# A helical minibinder on a bacterial PH domain: a walk across the interface

The surface we were covering is a mixed one. It takes in a short helix, several strands and the loops between them, and it sets tryptophans, phenylalanines and leucines among a good number of arginines. It belongs to a pleckstrin homology domain-containing protein from an unclassified Microbacterium, and the binder was an 89-residue helical minibinder. Every structure and every change in binding here came from a computer model judging predicted interfaces; nothing was measured.

Target: MSGTRVTVTGGNLVVEPKGLDKVWSFTRRIVVPMSAVKGVSVRPAAEVRPRGRRWPGLRLFGKVSGRFLSDGRRQFWNVSGRGDVVIIRLASQPRFDELVLTVDDPSAVAGELHRRGSRG

Starting binder: DEEEEEEIEEYMEIFKDAAEEAAENGSEEARRKFKELFGSPRTRRFFRLMARAHRGFEEGEEDEELYRELERLFERFKRRLERILELAQ

The two are predicted to dock like this:
């Protein structure tokens, strides 16, 4: 099983890599307050690629998983396949500034986050 | 040190949880092979290197030799896991 589960629970955004993606990304889950979500967008996977230094991110078999540092921005990636990805921008968080995620239904996830966050 | 050992244990728990989840519906052979991999000294060494790399990254210190060694070990480790998962299907 691969991909990312994104839910909103108790006012928090909960991002959980599925199955062995936890190992590939070295992350069991990420929990941030919804108030920290600055923006949410959906982009084709072909239009995004990691730039900058990789730390223990994994690029194998069309998969990009892990932590990246790009122009001072700390990014978490869990992207696989050719579908659209959800990009979540965060404000004032200690670990990540941006999350780039493959999820089952990108439009549904983005819609949910727009409804739960500030109008955007 | 004690902080490094705690971080190693955290990585080992993440691996154990993910492996058990992936093998839950798998064959007895797949579960046995996960157990062998989890108990291997190389697995613990791998996560020790991961903990050092994580600390260096958090502190803004890059060690390209460590990253390169870690990537090579990670590729082997990942291939072993993928073979085990194929047995679990």
């Amino acid at each position: 099983m691969s991909g990312t589960r994104v839910t909103v629970t108790g006012g928090n955004l909960v991002v959980e890599p599925k199955g062995l993606d936890k190992v590939w990304s070295f992350t069991r889950r990420i929990v941030v307050p919804m108030s920290a979500v600055k923006g949410v967008s959906v982009r084709p996977a072909a239009e995004v690629r990691p730039r900058g230094r990789r730390w223990p991110g994994l690029r194998l078999f069309g998969k990009v998983s892990g932590r990246f540092l790009s122009d001072g921005r700390r990014q978490f990636w869990n992207v696989s396949g050719r579908g659209d990805v959800v990009i979540i921008r965060l404000a004032s968080q200690p670990r990540f500034d941006e999350l780039v995620l493959t999820v089952d239904d990108p439009s549904a996830v983005a819609g949910e986050l727009h409804r739960r966050g500030s109008r955007g | 040190d004690e902080e490094e050992e705690e971080e190693i244990e955290e990585y080992m728990e993440i691996f154990k949880d993910a492996a058990e989840e992936a093998a839950e519906n798998g064959s007895e052979e797949a579960r046995r092979k996960f157990k062998e991999l989890f108990g291997s000294p190389r697995t613990r060494r791998f996560f020790r290197l991961m903990a050092r790399a994580h600390r260096g990254f958090e502190e803004g210190e890059e060690d390209e030799e460590l990253y390169r060694e870690l990537e090579r070990l990670f590729e082997r480790f990942k291939r072993r896991l993928e073979r085990i998962l194929e047995l679990a299907q």

In the starting model, the binder's helix 1 set Y11 against the target's F26, F15 against V23 and A18 against L20, while D17 paired with R28. Helix 3 brought M50 to F26 and F57 to W55 and L69. Helix 4 laid F74, K78 and L81 over W24, with E71 paired to R54. Each step below changed the best design so far, which I'll call the incumbent.

## Helix 1 and helix 4, around F26 and W24

The first step combined Y11T and I14D in helix 1, M50W in helix 3 and K78F in helix 4. The set was predicted to bind worse, so the incumbent stayed. Y11 and M50 had both rested on the target's F26, I14 on K22, and K78 along W24 and L60. The model could not place the variant with confidence, so there were no new contacts to read. Threonine has no aromatic ring to offer F26, which may have contributed.

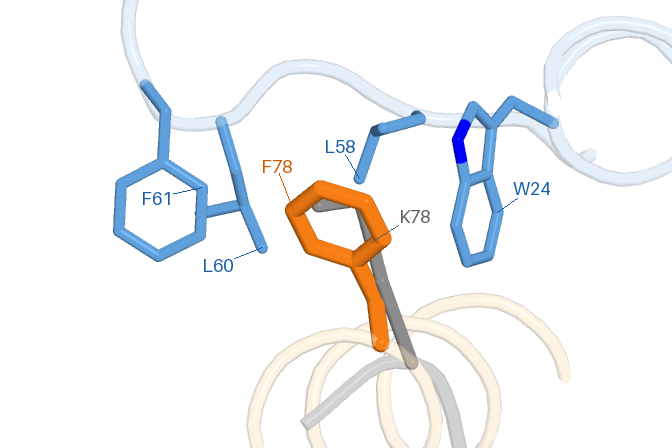
K78F, with the old side chain in gray, the new one in orange and the target's W24, L58, L60 and F61 in blue. Here and below, any dashes link polar atoms that lie close in one sampled model; the text counts only contacts that most of the models share.

The second step carried Y11K and A18L in helix 1, E62V in the loop before helix 4, and F74G in helix 4. The modelled interaction got weaker, and the incumbent was kept. Before the change, A18 sat on the target's L20, E62 formed a salt bridge with R53, and F74 covered W24 and L58. Again the variant had no trustworthy placement. Glycine has no side chain with which to cover W24 and L58, a likely part of the loss, though the four mutations can't be separated.

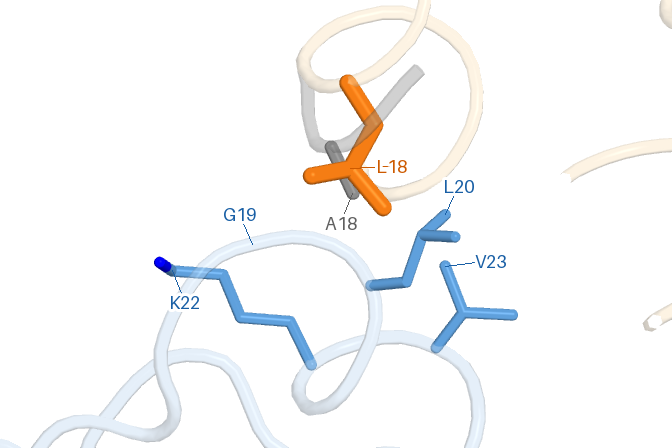
A18L, drawn with the target's G19, L20, K22 and V23.

## The acidic positions

Next came E62G in the loop and E75D in helix 4. The pair was predicted to be harmless, with binding about the same, and the incumbent stayed. G62 gave up the salt bridge with the target's R53. D75, one carbon shorter than glutamate, only grazed L60, where E75 had rested more firmly. Neither contact seems to have carried much weight in this design.

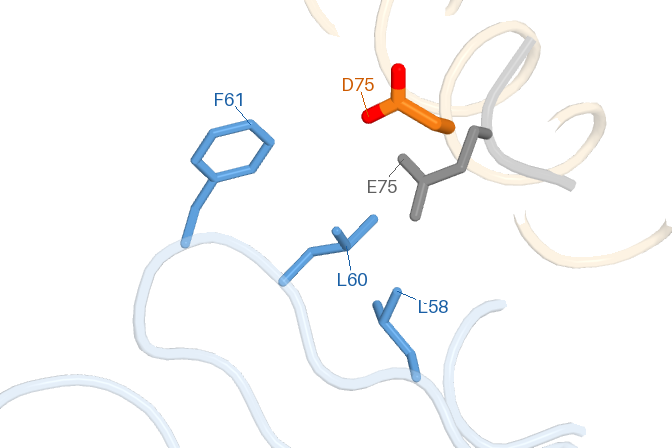
E75D, drawn with the target's L58, L60 and F61.

The fourth step joined D17E in helix 1 to E71Q, F77L and L81I in helix 4. Predicted binding was essentially unchanged, and the incumbent was not replaced. E17 kept the salt bridge with the target's R28, and I81 stayed on W24. Q71 has no charge, so the bridge to R54 gave way to a light touch on P56 and G57. L77 dropped a faint contact with V23, and the unmutated L85 came off L20. The two mutations that held their contacts also kept their character, acid for acid and greasy for greasy, which may be why so little moved.

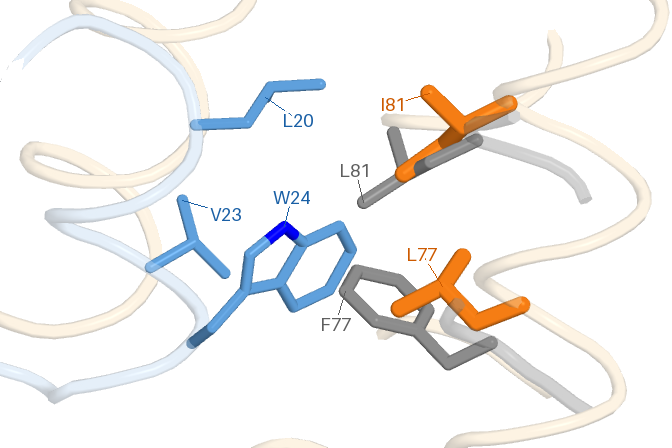
L81I and F77L, drawn with the target's L20, V23 and W24.

## F26 and the W55 loop

The fifth step paired Y11E in helix 1 with F46M in helix 3. This was predicted to destabilize the complex, and the incumbent held. Y11 had lain against the target's F26, with F46 just reaching the same ring. The variant's position was too uncertain to interpret. A negative charge is poor company for a phenylalanine, so Y11E is a reasonable suspect, but F46M was never tested apart from it.

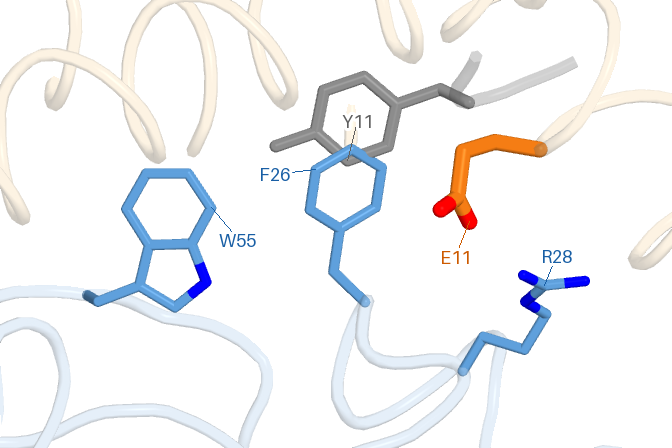
Y11E, drawn with the target's F26, R28 and W55.

Then came A18K in helix 1, F46G in helix 3, and Y67H and E82K in helix 4. Together they were predicted to be harmful, and the incumbent stayed. A18 had sat on the target's L20, F46 had skimmed F26, Y67 had covered W55, and E82 had come near F61. No reliable contacts emerged for the replacements. Lysine at 18 would bring a charge to greasy L20, one plausible cost among four changes.

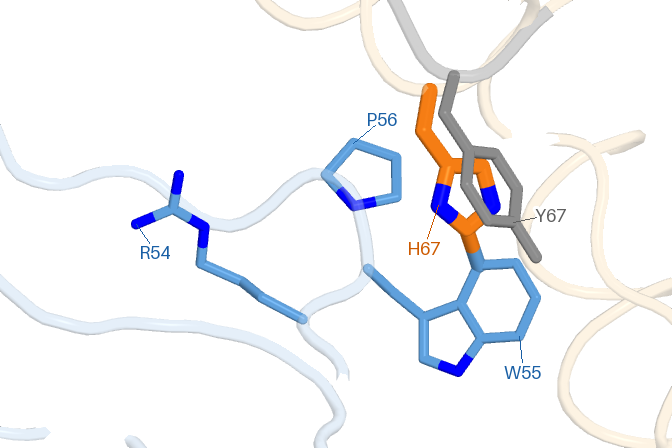
Y67H, drawn with the target's R54, W55 and P56.

The seventh step was A18L in helix 1 with E71A, E75A and K78Y in helix 4. The model expected weaker binding, and the incumbent was retained. E71 had paired with the target's R54, E75 had rested on L60, and K78 had run along W24 and L60. The new arrangement could not be settled. Alanine cannot pair with R54, yet the fourth step lost that same bridge at no visible cost, so the contacts don't explain this drop.

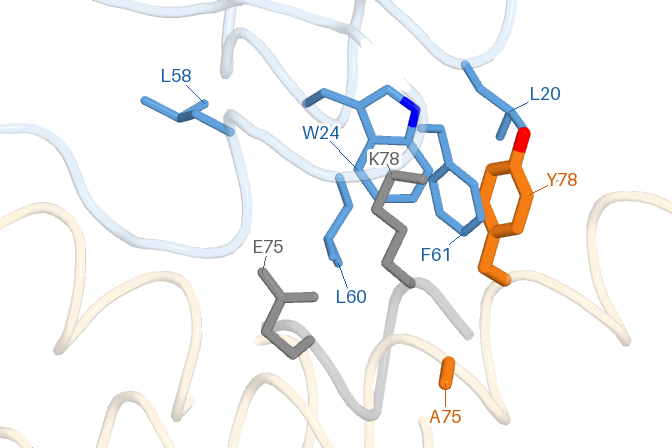
K78Y and E75A, drawn with the target's L20, W24, L58, L60 and F61.

## Helix 3 over W55, helix 4 over W24

The next step put A53H in helix 3 together with E82M in helix 4. The modelled interaction got far stronger, and this design became the incumbent. H53 stayed on the target's W55, as A53 had. M82 settled on W24, where E82 had only brushed F61. In helix 1, I14 gained V23 and T27 and F15 gained F26, while A18 let go of L20. Methionine's greasy side chain suits W24 better than a charged glutamate does, which probably helped, but the gain belongs to the pair.

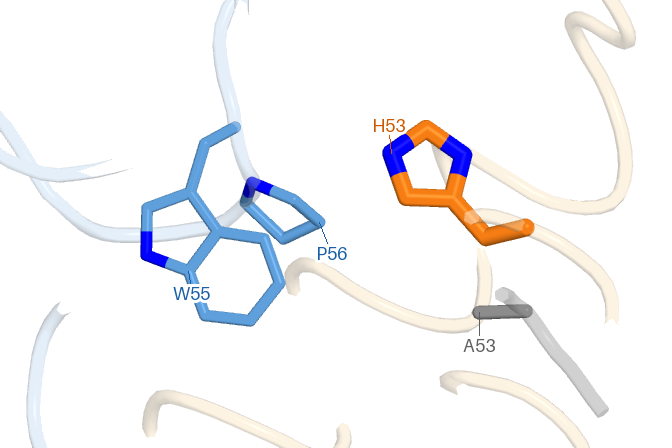
A53H, drawn with the target's W55 and P56.

On that new incumbent, the ninth step tried I14V, F57S, F74K and M82F, from helices 1, 3, 4 and 4. It was predicted to bind far worse, and the incumbent stayed. I14 had touched the target's K22, V23, T27 and R28. F57 had spread over R67, F68, L69, R74 and F96, F74 over F26, P56, G57 and L58, and M82 had sat on W24. The variant could not be positioned confidently. Serine is small and polar, so it could hardly cover what F57 had covered, and that may be one of several losses.

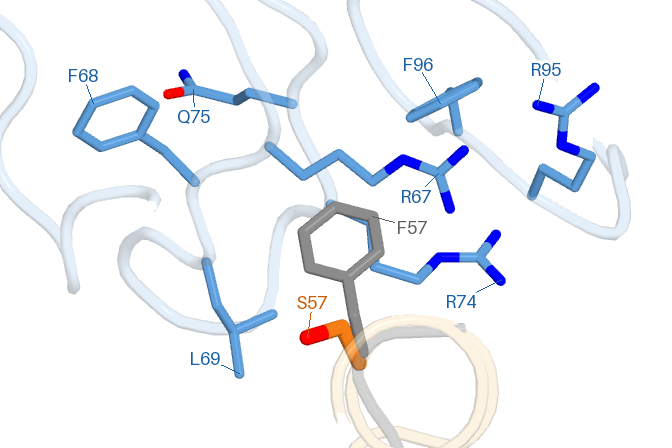
F57S, with the variant laid onto the earlier design's pose and the target's R67, F68, L69, R74, Q75, R95 and F96 drawn.

## The arginine edge and the W24 face

The tenth step changed E58Q near the end of helix 3 and E75M in helix 4. The complex was predicted to be less stable, and the incumbent remained. E58 had done two jobs: its backbone hydrogen-bonded to the target's R74, and its side chain formed a salt bridge with R95. Q58 instead made a side-chain hydrogen bond to the backbone of P94. Position 75 had no lasting contact before or after. Glutamine carries no charge to answer R95, the likeliest reason for the loss.

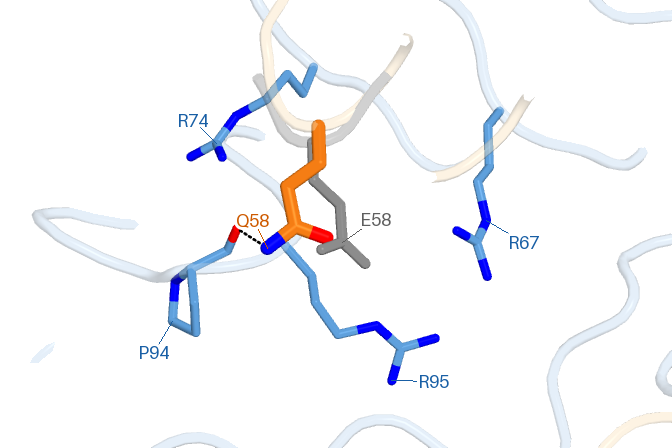
E58Q, drawn with the target's R67, R74, P94 and R95.

Two helix 4 mutations followed, L70P and K78Y. The modelled interaction became far weaker, and the incumbent was kept. P70 still met the target's P56, and the larger Y78 reached W24, L58, L60 and F61 where K78 had touched W24 alone. A18, E75 and F77 also picked up contacts, with L20, L60 and W24 in turn. But I14 left V23, and both F15 and F46 left F26. Losing that greasy contact may have been part of the price, though nothing shows which mutation caused it.

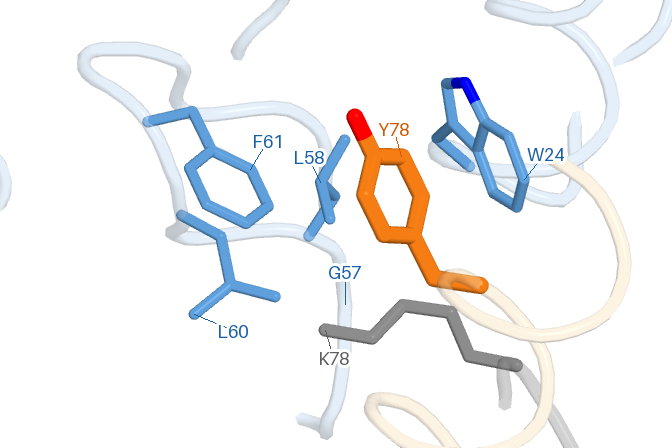
K78Y, drawn with the target's W24, G57, L58, L60 and F61.

The twelfth step placed H53L and E58I, both in helix 3. It was predicted to be very harmful, and the incumbent stayed. L53 kept the target's W55, added P56 and gained a backbone hydrogen bond to W55. I58 held on to the backbone bond with R74 but lost everything with R95. Elsewhere M50 reached P56 and L85 reached W24, while H54 left F26. A greasy isoleucine cannot balance R95's charge, which probably outweighed the new contacts.

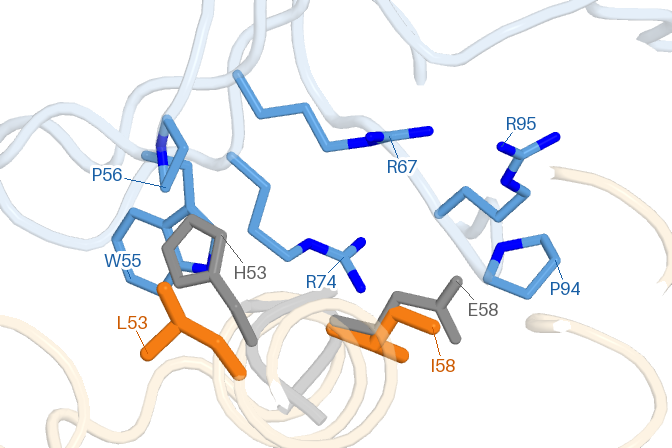
E58I and H53L, drawn with the target's W55, P56, R67, R74, P94 and R95.

## F26 and the F68 strand

Next were Y11M in helix 1 and E61Q in the loop after helix 3. Binding was predicted to be far worse, and the incumbent did not change. M11 still rested on the target's F26, and Q61 lost a faint touch on L69. Around them, I14 came away from V23 and T27, and F15 from F26. Methionine is greasy but not aromatic, so a ring may suit F26 better here.

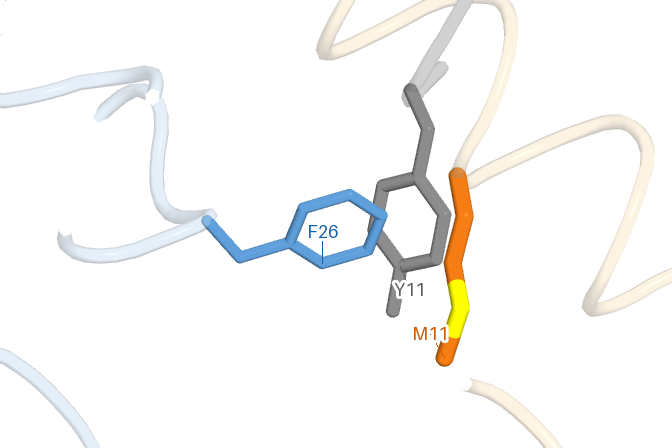
Y11M, drawn with the target's F26.

The following step took F57M and E58D in helix 3, E61Q in the loop and F74M in helix 4. The set was predicted to make little difference, and the incumbent stayed. M57 kept the target's R67, F68 and L69 but released R74 and F96. D58 kept the backbone bond to R74 and the bridge to R95, and added one to R67. Q61 still skimmed L69, and M74 held F26 and G57 without P56 or L58. E64 gained a bridge to R54, Y67's hydrogen bond moved from the backbone of R54 to that of W55, and K78 left W24. Greasy stayed greasy and acid stayed acid at 57, 58 and 74, which may explain the tolerance.

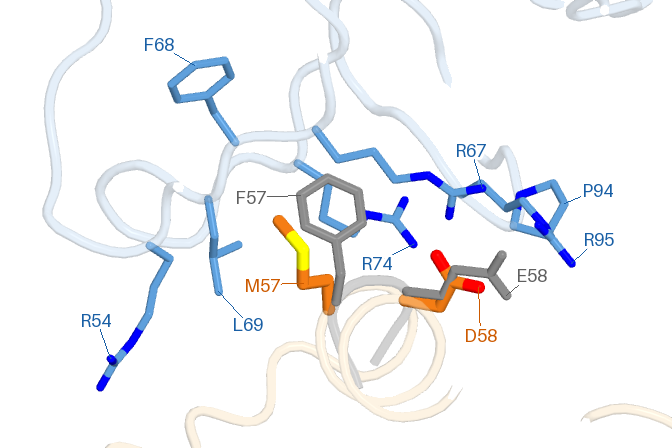
F57M and E58D, drawn with the target's R54, R67, F68, L69, R74, P94 and R95.

The fifteenth step paired D17E in helix 1 with F47L in helix 3. The pair was predicted to stabilize the complex, and it became the incumbent. E17 kept the bridge to the target's R28, and L47 stayed on F26, as F47 had. F57 gained Q75, while E58 lost its bridge to R95 and Y67 its hydrogen bond to the backbone of R54. On contacts alone, the improvement is not explained.

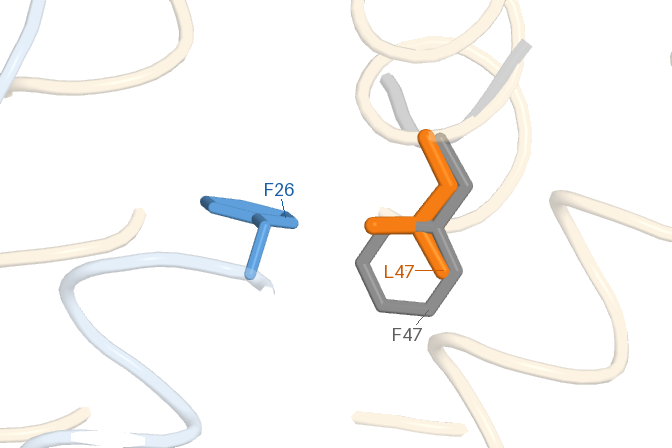
F47L, drawn with the target's F26.

The sixteenth step introduced F15L and A18L in helix 1, F57V in helix 3 and Y67V in helix 4. The set was predicted to bind better, and it took over as the incumbent. L15 kept the target's V23 but not F26, which I14 now reached. L18 sat firmly on L20, where A18 had only skimmed it. V57 covered F68 and R74, fewer residues than F57 had, and V67 moved from R53 and W55 to R54 and P56. H53 traded W55 for P56 and a side-chain hydrogen bond to the backbone of R67, while H54 lost F26 and its own hydrogen bond to R67. Leucine is larger and greasier than alanine, a good match for L20, but the credit is shared.

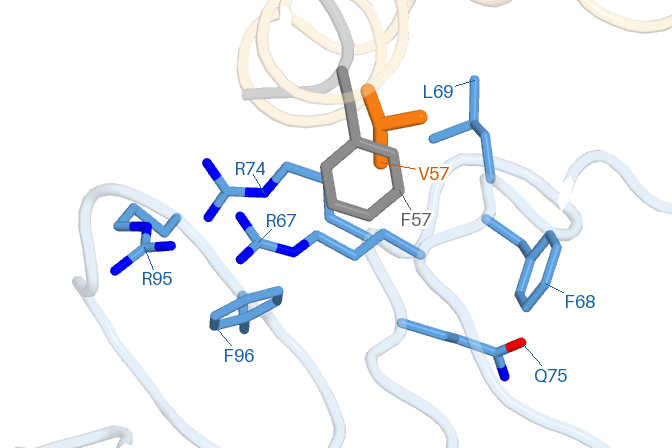
F57V, drawn with the target's R67, F68, L69, R74, Q75, R95 and F96.

Then came E21A in helix 1 and M50R in helix 3. The model called this far worse, and the incumbent stayed. Position 21 touched nothing before or after. R50 remained on the target's F26, but I14 lost V23 and F26, and H53 lost its hydrogen bond to the backbone of R67. Arginine adds positive charge to a surface already rich in it, a probable reason for the drop.

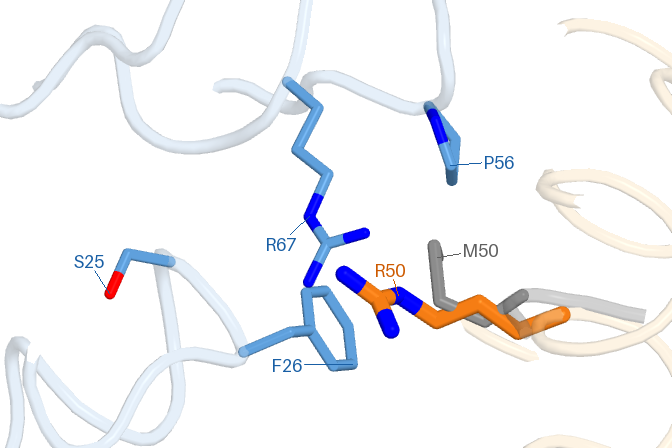
M50R, drawn with the target's S25, F26, P56 and R67.

That was the last step, so the overall best was the incumbent from the sixteenth, predicted to bind far better than the start. It carries F15L, D17E, A18L, F47L, A53H, F57V, Y67V and E82M.

Final binder: DEEEEEEIEEYMEILKELAEEAAENGSEEARRKFKELFGSPRTRRFLRLMARHHRGVEEGEEDEELVRELERLFERFKRRLMRILELAQ

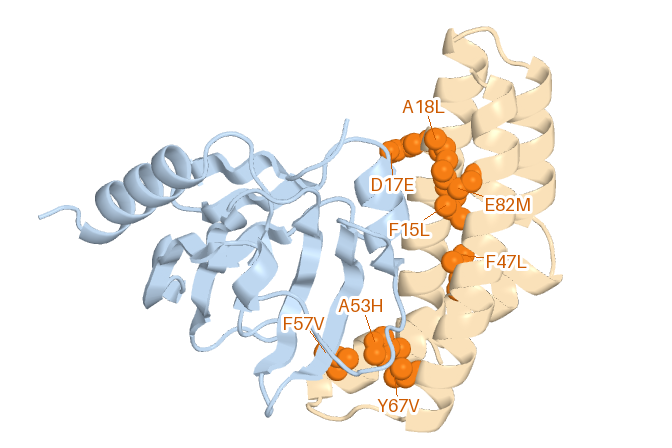
The whole final complex, with the target in pale blue, the binder in pale orange and the side chains that differ from the start as orange spheres.

## What this surface wants from a binder

Mutations always came in groups, so these lessons are leanings of the predictions, not proofs.

On helix 1, the predictions favor keeping tyrosine at 11 against the target's F26; threonine, lysine, glutamate and methionine there all came in losing sets. They favor an acid at 17 for R28, with aspartate and glutamate both making the bridge. Leucine at 18 suits L20 in the final design, although it also appeared in two earlier losing sets.

On helix 3, position 50 looks best left as methionine, since tryptophan and arginine both arrived with losses. Position 57 wants a greasy side chain for the F68 strand: phenylalanine, methionine and valine were all accepted, while serine came with a large loss. Position 58 wants an acid near R95; aspartate was tolerated, but glutamine and isoleucine came with losses.

On helix 4, position 74 wants a large greasy side chain, and methionine at 82 suits W24. Lysine at 78 is the safer choice, as phenylalanine and tyrosine appeared only in losing sets. E71 pairs with R54 in the final model, but that bridge looked dispensable in one early set.

What to avoid follows from the surface itself: charge set against F26 or L20, small or polar residues where the strand needs cover, and extra positive charge among the target's arginines.